# Reading a Mixed Surface: Designing a Helical Binder for a DUF2802 Domain

The target is a DUF2802 domain-containing protein from Pseudoalteromonas, possibly only one domain of the full protein. The binder is a 79-residue minibinder built from three helices.

Target sequence: MLGKKLQKERSNIMQASSALQGAEQQIAILRSEVAELRASIMSVGKRVVTTEQELHELANQQAAQKYDDPDAKIYSRAVKMVELGADIEEVMRECELPRAEAELLMSLHNKSK

Starting binder sequence: SRQARVIREAQPRIEDLFLEVLAVSGASPSDIIVGMPPPAMKIIRRLLREHPGLSDEEIVDQLMRELRAQMEAWVRANN

Folding the sequences together gives this model.
Amino acid sequence: MLGKKLQKERSNIMQASSALQGAEQQIAILRSEVAELRASIMSVGKRVVTTEQELHELANQQAAQKYDDPDAKIYSRAVKMVELGADIEEVMRECELPRAEAELLMSLHNKSK
Amino acid sequence: SRQARVIREAQPRIEDLFLEVLAVSGASPSDIIVGMPPPAMKIIRRLLREHPGLSDEEIVDQLMRELRAQMEAWVRANN
Repeated sequence: MLGKKLQKERSNIMQASSALQGAEQQIAILRSEVAELRASIMSVGKRVVTTEQELHELANQQAAQKYDDPDAKIYSRAVKMVELGADIEEVMRECELPRAEAELLMSLHNKSK
Repeated sequence: SRQARVIREAQPRIEDLFLEVLAVSGASPSDIIVGMPPPAMKIIRRLLREHPGLSDEEIVDQLMRELRAQMEAWVRANN
């Protein structure tokens, strides 16, 4: 009778130990999967950063192109005149802008206030 | 001229785009103003040359698609 109780308790301990070992193996597998996911995320993150840098480079080239663009230089001068209080007739005359274009510039300036 | 009519027709939509760009960017209003009228004028001239059969409304719609795309790229580059 006592020997049967002791044998049953030893069996329960061995089952619990086996279950714990299985859980430990599952944790190790999950940790490995998390590590692989982290590496994949880092790889995608590097590509995102590179793409953002390339877009920034293209935008800088576009901005530099605006400074060399004769139209952008005329509009930059026109914007400065409007900021100093010039009216539409002065802008059209001094910057040689058609009325519709001067009206658009004046409208955008008014919206910025 | 047709260019002038198209610019005037597009003006309220260009104004709305300008306000949107101003609200979402840290950019100077003056830089945004310089960037919007010159590309708009060039896009209109190109569209009228390449697509003379489109209506003024269709030209304005295409202008706004192209101008929005350029402004969105510009905003991303300035942040």

The site poses a mixed chemical problem. The target's helices offer a nonpolar strip, with A72, Y75, V79, L104, L105 and L108, but charged residues crowd around it: D69, D71, E83, E101 and E103 on the acidic side, K66 and K111 on the basic side. A binder has to cover the strip and still give the charges suitable partners. In the starting model, binder helices 1 and 2 do this work, while helix 3 sits mostly away from the target.

No laboratory measurement stands behind any of this: the structures are computed, and each effect is judged by how confident a structure prediction model is in the interface.

Each step below changes the parent sequence, meaning the best design so far. Try to answer each question before reading on.

## Step 1: Q11F and S30R

Binder position 11 lies on helix 1 and position 30 at the beginning of helix 2. What happens when Q11 becomes an aromatic residue and S30 a long, positively charged one?

Result: Predicted binding is greatly reduced, and the parent sequence stays. Q11 lies against the target's L104 and hydrogen-bonds to S107, while S30 hydrogen-bonds to E83. With both changes, the model no longer settles on a trustworthy placement. Phenylalanine's side chain cannot hydrogen-bond to S107, which may contribute, but the two changes are not separated.

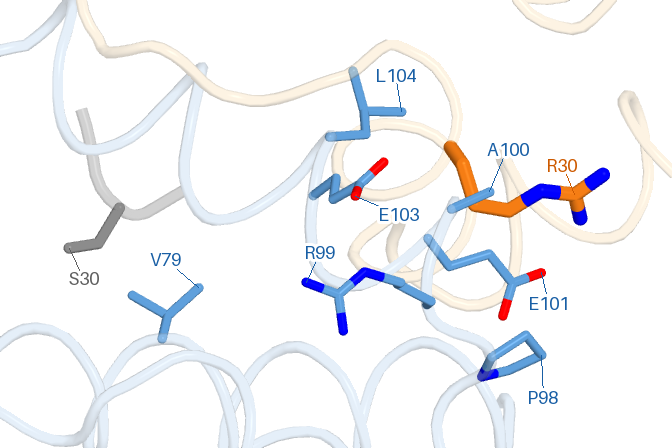
S30R on the binder, laid onto the earlier design's pose, near the target's E83-free view of V79, R99, E101 and E103; the old side chain is gray, the new one orange and the target's residues blue. Throughout, dashed lines are the polar contacts of just the one model drawn; the description keeps to bonds found in a majority of the models.

## Step 2: E15Y and D31Q

E15 is on binder helix 1, D31 on helix 2. Can both give up their negative charge, one for an aromatic ring and the other for an amide?

Result: The parent sequence stays, because predicted binding is greatly reduced. E15 hydrogen-bonds to the target's S107, lies along L108 and K111, and forms a salt bridge with K111. D31 has no steady target contact. The variant's pose is unreliable, perhaps partly because tyrosine lacks the negative charge that suits K111.

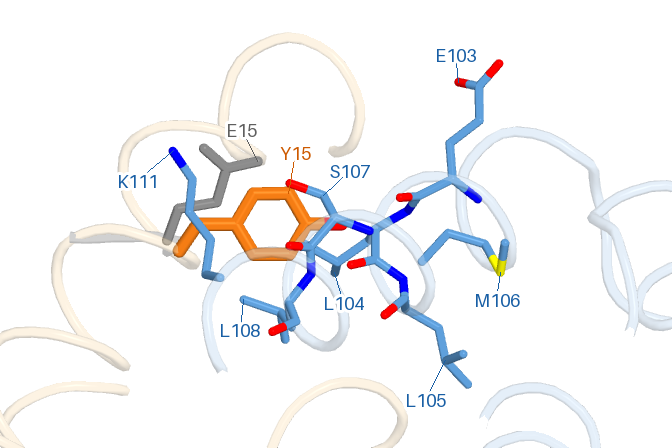
E15Y on the binder, laid onto the earlier design's pose, with the target's S107, L108 and K111.

## Step 3: P37V and P38S

Two neighboring prolines on binder helix 2 become valine and serine. Does the surface accept the exchange?

Result: Here predicted binding is greatly reduced, so neither change is kept. P37 covers the target's Y75, L104 and L108, and P38 rests on D71 and Y75. Once both are replaced, no dependable pose emerges. The old contacts show what is at stake but not which replacement matters, or why.

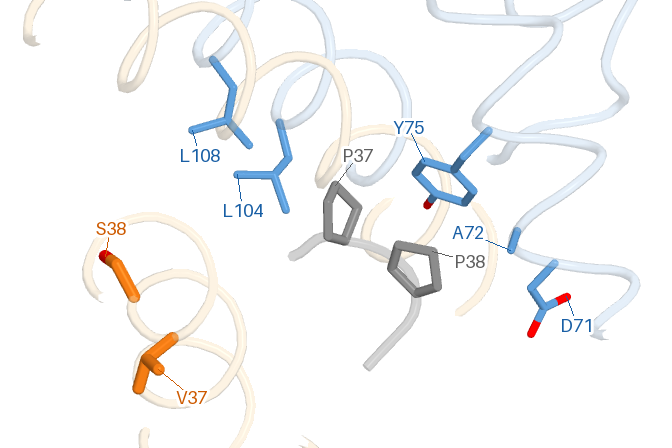
P37V and P38S on the binder, laid onto the earlier design's pose, with the target's D71, Y75, L104 and L108.

## Step 4: I33V and K42R

Both positions are on binder helix 2. I33V trims a nonpolar side chain, while K42R keeps a positive charge. Are such conservative changes safe?

Result: Not in this pairing: predicted binding is greatly reduced, and the parent sequence is retained. I33 nestles among the target's V79, L108 and H109, and K42 forms a salt bridge with D69. The model loses confidence in the placement. Valine's smaller size may leave the nonpolar strip less well covered, though K42R cannot be ruled out as a cause.

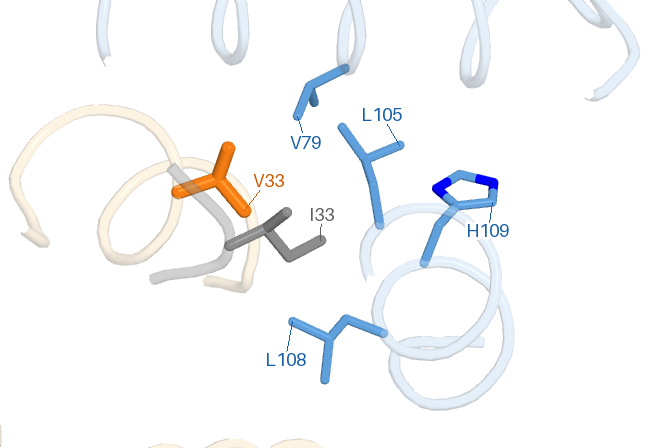
I33V on the binder, laid onto the earlier design's pose, with the target's V79, L105, L108 and H109.

## Step 5: L22I and P38H

L22 sits near the end of binder helix 1, and P38 is on helix 2. What if one leucine is reshaped and the proline becomes a histidine?

Result: Predicted binding falls greatly, and both changes are dropped. L22 makes no steady contact with the target, whereas P38 lies against D71 and Y75. The new pose cannot be trusted. Histidine is larger and more polar than proline, which may fit poorly here, but the contacts do not settle the matter.

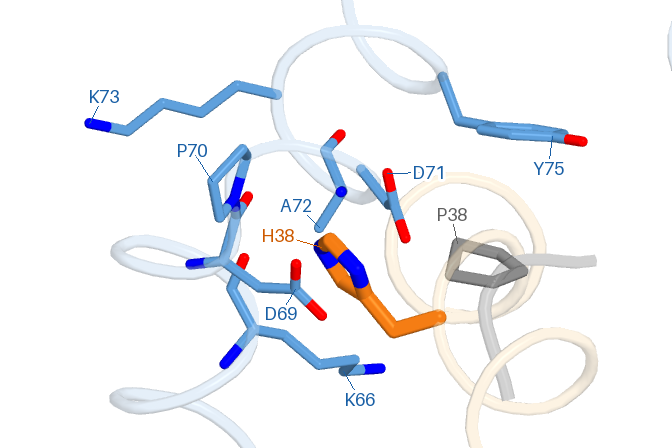
P38H on the binder, laid onto the earlier design's pose, with the target's D69, D71 and Y75.

## Step 6: P12A and P37V

P12 is on binder helix 1, and P37 is on helix 2. Does valine at position 37 fare differently when its companion is P12A?

Result: Again predicted binding is greatly reduced, leaving the parent sequence in place. P12 has no steady target contact; P37 covers the target's Y75, L104 and L108. The model finds no convincing arrangement for the pair. Valine is nonpolar too, so polarity offers no ready explanation, and the cause stays open.

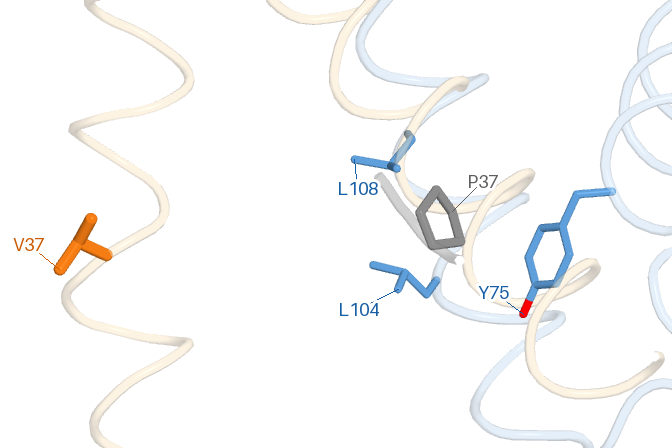
P37V on the binder, laid onto the earlier design's pose, with the target's Y75, L104 and L108.

## Step 7: I7D, S30R and Q70S

I7 is on binder helix 1, S30 on helix 2 and Q70 on helix 3. What does the target make of an acidic residue at position 7, alongside the other two changes?

Result: Predicted binding is greatly reduced, and nothing is carried forward. I7 sits against the target's A100 and L104, S30 hydrogen-bonds to E83, and Q70 has no steady contact. The variant has no reliable pose. A charged aspartate is a poor match for nonpolar A100 and L104, a likely contributor, though the three changes come as a set.

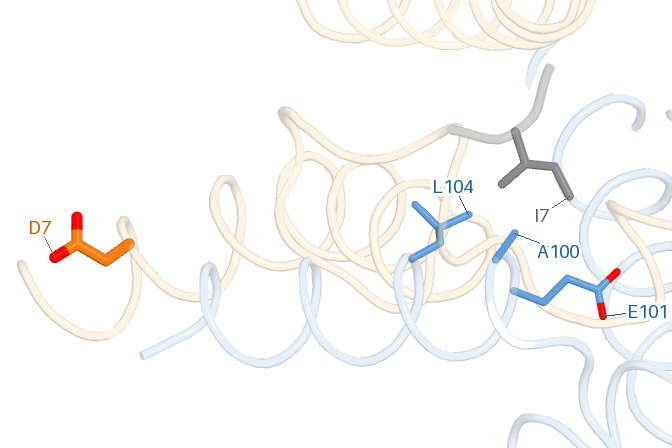
I7D on the binder, laid onto the earlier design's pose, with the target's A100, E101 and L104.

## Step 8: Q3Y and V34T

Q3, near the start of binder helix 1, becomes tyrosine. On helix 2, V34 becomes threonine, similar in size but more polar. Is this a useful trade?

Result: Predicted binding is greatly improved, and both changes join the parent sequence. Q3 has no steady target contact, but Y3 hydrogen-bonds to the target's E101 and lies against it. V34 touches A72, S76 and V79; T34 keeps the first two and loses V79. I7 also loses L104. The new contact at E101 may help, since tyrosine combines a ring with a polar hydroxyl, but the pair is not split.

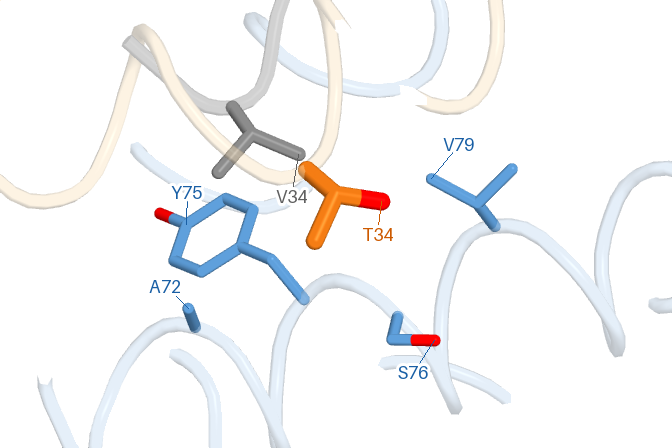
V34T on the binder, with the target's A72, Y75, S76 and V79.

## Step 9: M36F and R45M

Both positions lie on binder helix 2. Can an aromatic ring at 36 go together with the loss of a positive charge at 45?

Result: With these changes predicted binding is greatly reduced, so the parent sequence keeps M36 and R45. M36 has no steady target contact, while R45 forms a salt bridge with the target's E101. No firm pose is predicted for the variant. Methionine cannot replace arginine's charge beside E101, which plausibly matters.

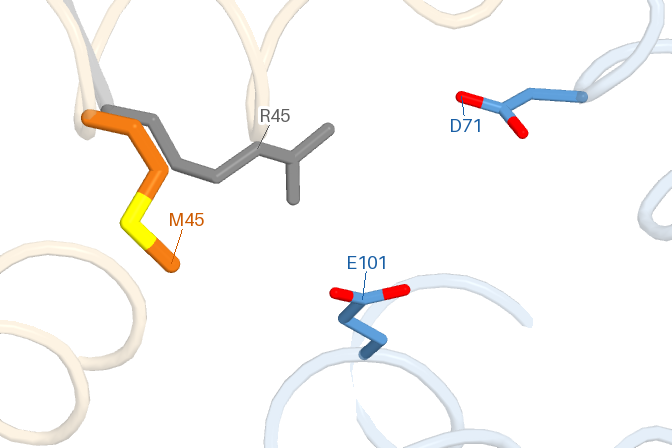
R45M on the binder, laid onto the earlier design's pose, with the target's D71 and E101.

## Step 10: Y3L, S30N and A77V

The recently added Y3 becomes leucine, S30 becomes asparagine, and A77 on binder helix 3 becomes valine. How much depends on these three places?

Result: Predicted binding is greatly reduced, and all three changes are set aside. Y3 hydrogen-bonds to and lies against the target's E101, S30 hydrogen-bonds to E83, and A77 only grazes N60. The placement becomes uncertain. Leucine cannot hydrogen-bond to E101 through its side chain, a possible factor among three.

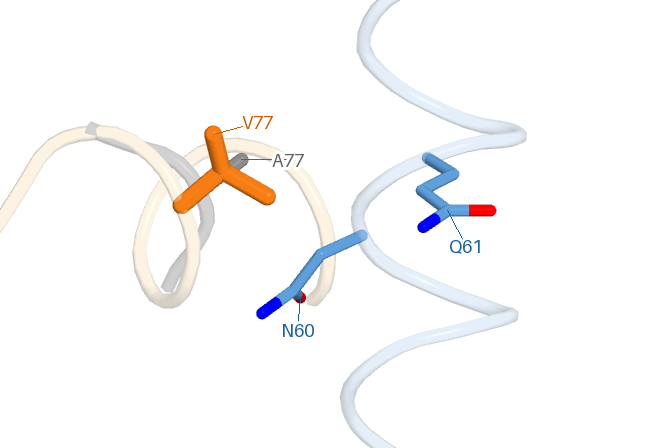
A77V on the binder, laid onto the earlier design's pose, with the target's N60 and Q61.

## Step 11: P29A and T34N

P29 opens binder helix 2, and T34 lies one turn or so further along. Will a smaller residue at 29 and an amide at 34 be accepted?

Result: The parent sequence is kept, as predicted binding is greatly reduced. P29 touches the target's S112, and T34 rests on A72 and S76. The model offers no pose worth relying on. Alanine is smaller than proline and may cover S112 less well, but T34N could equally be responsible.

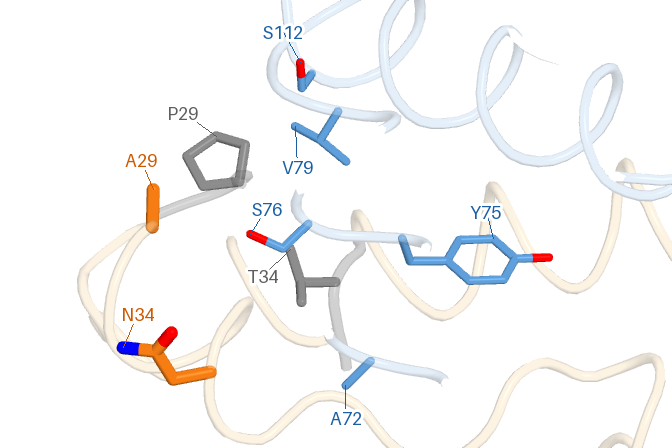
P29A and T34N on the binder, laid onto the earlier design's pose, with the target's A72, S76, V79 and S112.

## Step 12: G35T and R65V

G35 is on binder helix 2, and R65 is on helix 3. Neither has a steady target contact. Can changing them matter?

Result: Predicted binding is improved, and both changes are carried forward. T35 makes only a marginal contact with the target's K66, and V65 makes none. Elsewhere, I33 gains contact with L105. These small differences do not really explain the gain, nor show which change brings it.

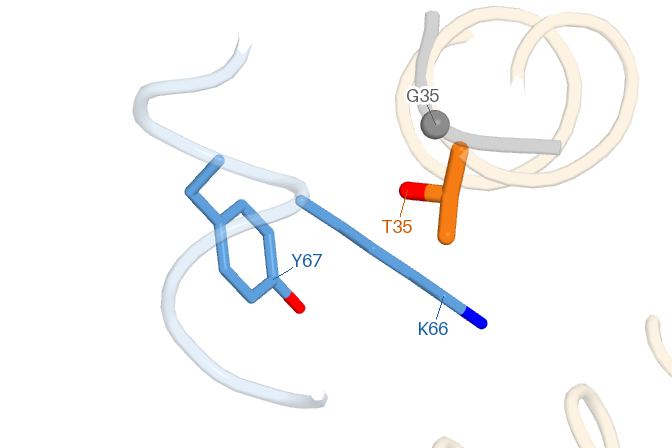
G35T on the binder, with the target's K66 and Y67.

## Step 13: F18L and N79Q

F18, on binder helix 1, loses its ring, and N79, the last residue, becomes slightly longer. Is the aromatic side chain needed?

Result: Predicted binding is essentially unchanged, and the parent sequence retains F18 and N79. F18 covers the target's L108, K111 and S112; L18 keeps L108 and S112 but not K111. Position 79 has no steady contact either way. I14 gains L108, L22 gains S112, and S30 regains its hydrogen bond to E83, while I33 loses L105 and H109. Leucine's nonpolar character may be enough beside L108.

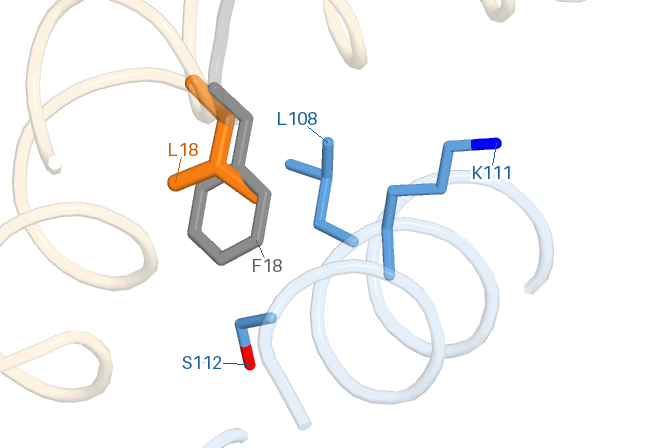
F18L on the binder, with the target's L108, K111 and S112.

## Step 14: P37V, P38S and P39R

Three consecutive prolines on binder helix 2 change together. The first two changes were tried in step 3, on the starting sequence. Do they behave the same with P39R, in the current parent sequence?

Result: This time predicted binding is improved, and all three changes are carried forward. P37 touches the target's Y75; V37 reaches Y75 and L104. P38 lies on D71 and Y75, whereas S38 hydrogen-bonds to D69 and keeps Y75. R39 barely meets A63. Also, I7 regains L104, I14 gains L108 and T34 gains Y75. Serine's polarity suits D69, but both P39R and the altered background differ from step 3, so the credit cannot be assigned.

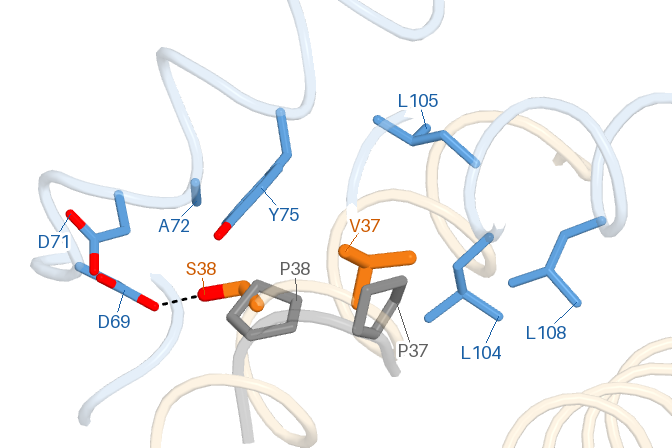
P37V and P38S on the binder, with the target's D69, D71, Y75 and L104.

## Step 15: I7Q and E15L

On binder helix 1, a nonpolar residue becomes polar and an acidic one becomes nonpolar. Can the two exchange characters?

Result: Predicted binding is greatly reduced, so I7 and E15 remain. I7 sits on the target's A100 and L104; Q7 hydrogen-bonds to the backbone of A100 and touches A100 and E101, but misses L104. E15 hydrogen-bonds to S107 and lies along L108 and K111; L15 keeps only S107 and L108, without a hydrogen bond. V37 gains L105, but I14 loses L108, and I33 loses L105 and H109. Both swaps appear to mismatch local polarity.

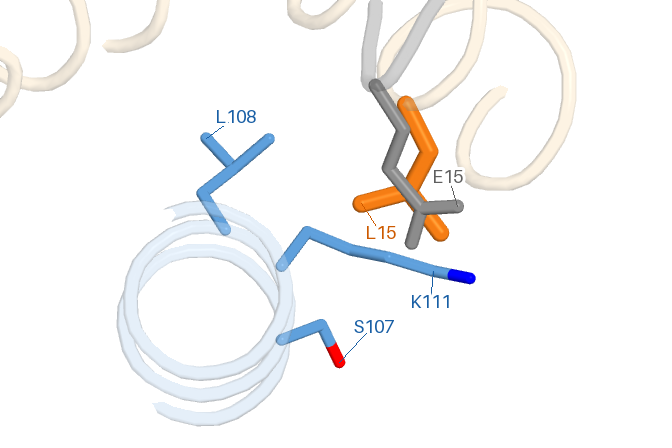
E15L on the binder, with the target's S107, L108 and K111.

## Step 16: R39K and G53D

R39 is on binder helix 2, and G53 is in a loop. Does it matter which positive residue occupies 39, when 53 also turns acidic?

Result: Predicted binding is about the same, and the parent sequence stays as it is. R39 has only a fringe contact with the target's A63, which K39 lacks. Position 53 has no steady contact before or after. V37 gains L105 as I33 loses it. With so little contact at either position, a small effect is unsurprising.

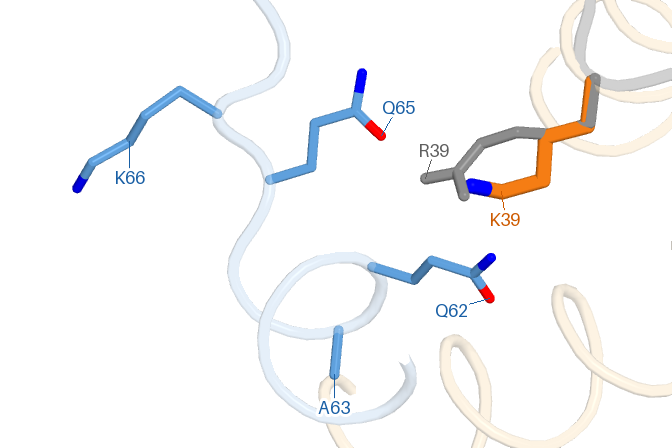
R39K on the binder, with the target's Q62, A63 and K66.

## Step 17: M41E and N78E

M41 is on binder helix 2, and N78 is on helix 3. What follows when both become negatively charged?

Result: Predicted binding is reduced, and neither change is kept. M41 lies against the target's E101; E41 places a like charge close to it. N78 has a faint contact with K66 that E78 lacks. R45 also loses its salt bridge with D71, while L105 passes from I33 to V37. Repulsion between E41 and E101 is a likely part of the reason.

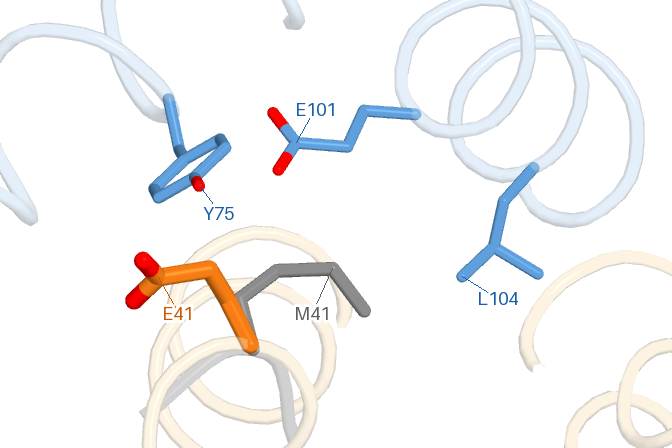
M41E on the binder, with the target's Y75, E101 and L104.

## Step 18: A4W, T34W and K42H

A4 is on binder helix 1, T34 and K42 on helix 2. Do two large aromatic residues and a histidine improve coverage?

Result: Predicted binding is greatly reduced, and the parent sequence holds. W4 gains a firmer contact with the target's A100, and W34 keeps T34's contacts with A72, Y75 and S76. H42 loses K42's slight contact with D69 and D71. L19 gains K111 and V37 gains L105, but I7 loses L104, I33 loses L105, and S38 loses its hydrogen bond to D69. Tryptophan's bulk may disturb the surrounding fit.

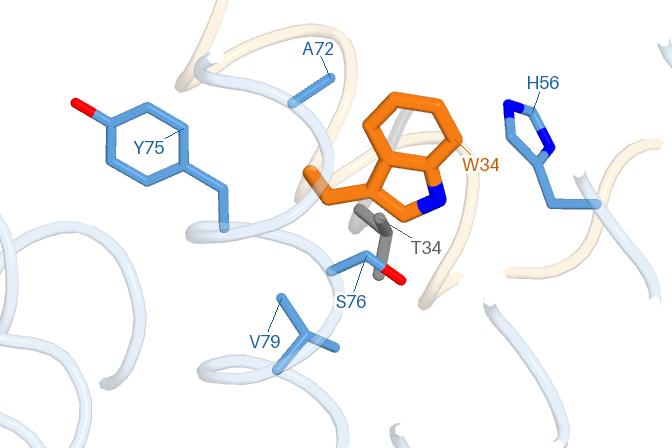
T34W on the binder, with the target's A72, Y75, S76 and V79.

## Step 19: Q11Y and K42F

Q11, on binder helix 1, becomes a tyrosine, which can still hydrogen-bond. K42, on helix 2, becomes phenylalanine. Is that enough to hold the interface?

Result: Predicted binding is reduced, and both changes are left out. Q11 touches the target's L104 and hydrogen-bonds to S107. Y11 instead hydrogen-bonds to E103 and the backbone of A100, and touches E103 and L104. F42 loses K42's slight contact with D69 and D71. V37 gains L105 and M41 gains Y75, but I7 loses L104, I33 loses L105 and T34 loses A72. Tyrosine's larger size may shift its neighbors.

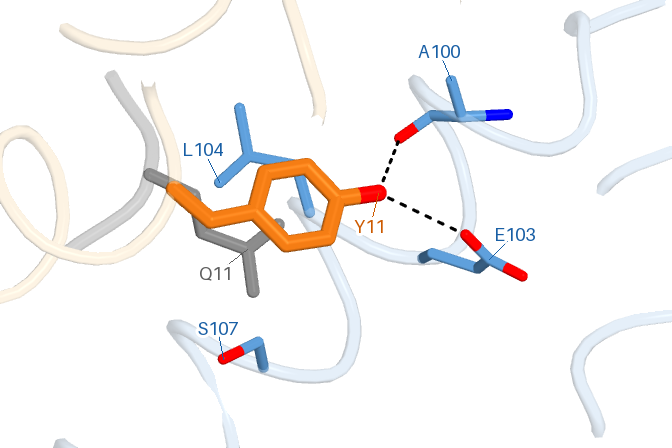
Q11Y on the binder, with the target's A100, E103, L104 and S107.

## The Final Design

The best design is the parent sequence from step 14. It carries Q3Y, V34T, G35T, R65V, P37V, P38S and P39R, and its predicted binding is greatly improved over the start.

Final binder sequence: SRYARVIREAQPRIEDLFLEVLAVSGASPSDIITTMVSRAMKIIRRLLREHPGLSDEEIVDQLMVELRAQMEAWVRANN

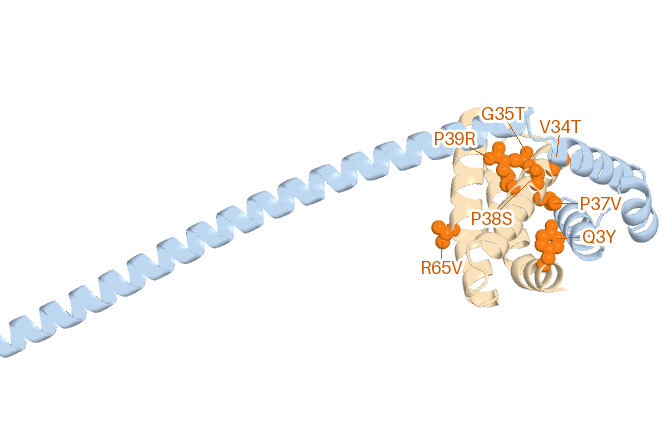
The whole final complex, with the target pale blue, the binder pale orange and the side chains that differ from the start shown as orange spheres.

## What This Target Wants From a Binder

The predictions favor nonpolar side chains facing the target's central strip: I7 at A100 and L104, I14 at L104 and L108, I33 at V79, L105 and L108, and V37 at Y75 and L104. Polar replacements at 7 fare badly, always in company. Position 18 seems to accept either phenylalanine or leucine. Valine at 37 depends on context, failing twice before it appears in an improved set.

Around that strip, the predictions favor matched polarity. E15 suits S107 and K111, Q11 serves both L104 and S107, and R8 and R45 offer positive charge to the acidic E103, D71 and E101. Y3 and S38 add hydrogen bonds to E101 and D69. At 41, a neutral methionine looks preferable to an acidic residue near E101. Threonine at 34 appears in the best design, while asparagine and tryptophan there belong to losing combinations.

What to avoid, then, is charge in the nonpolar strip, negative charge beside E101, and extra bulk in a place already filled. Replacing S30 or K42 also accompanies every loss in which it is tried, though their own contacts are weak or absent in the final model. Most changes were tested in groups, so these are leads for single-change tests rather than settled rules.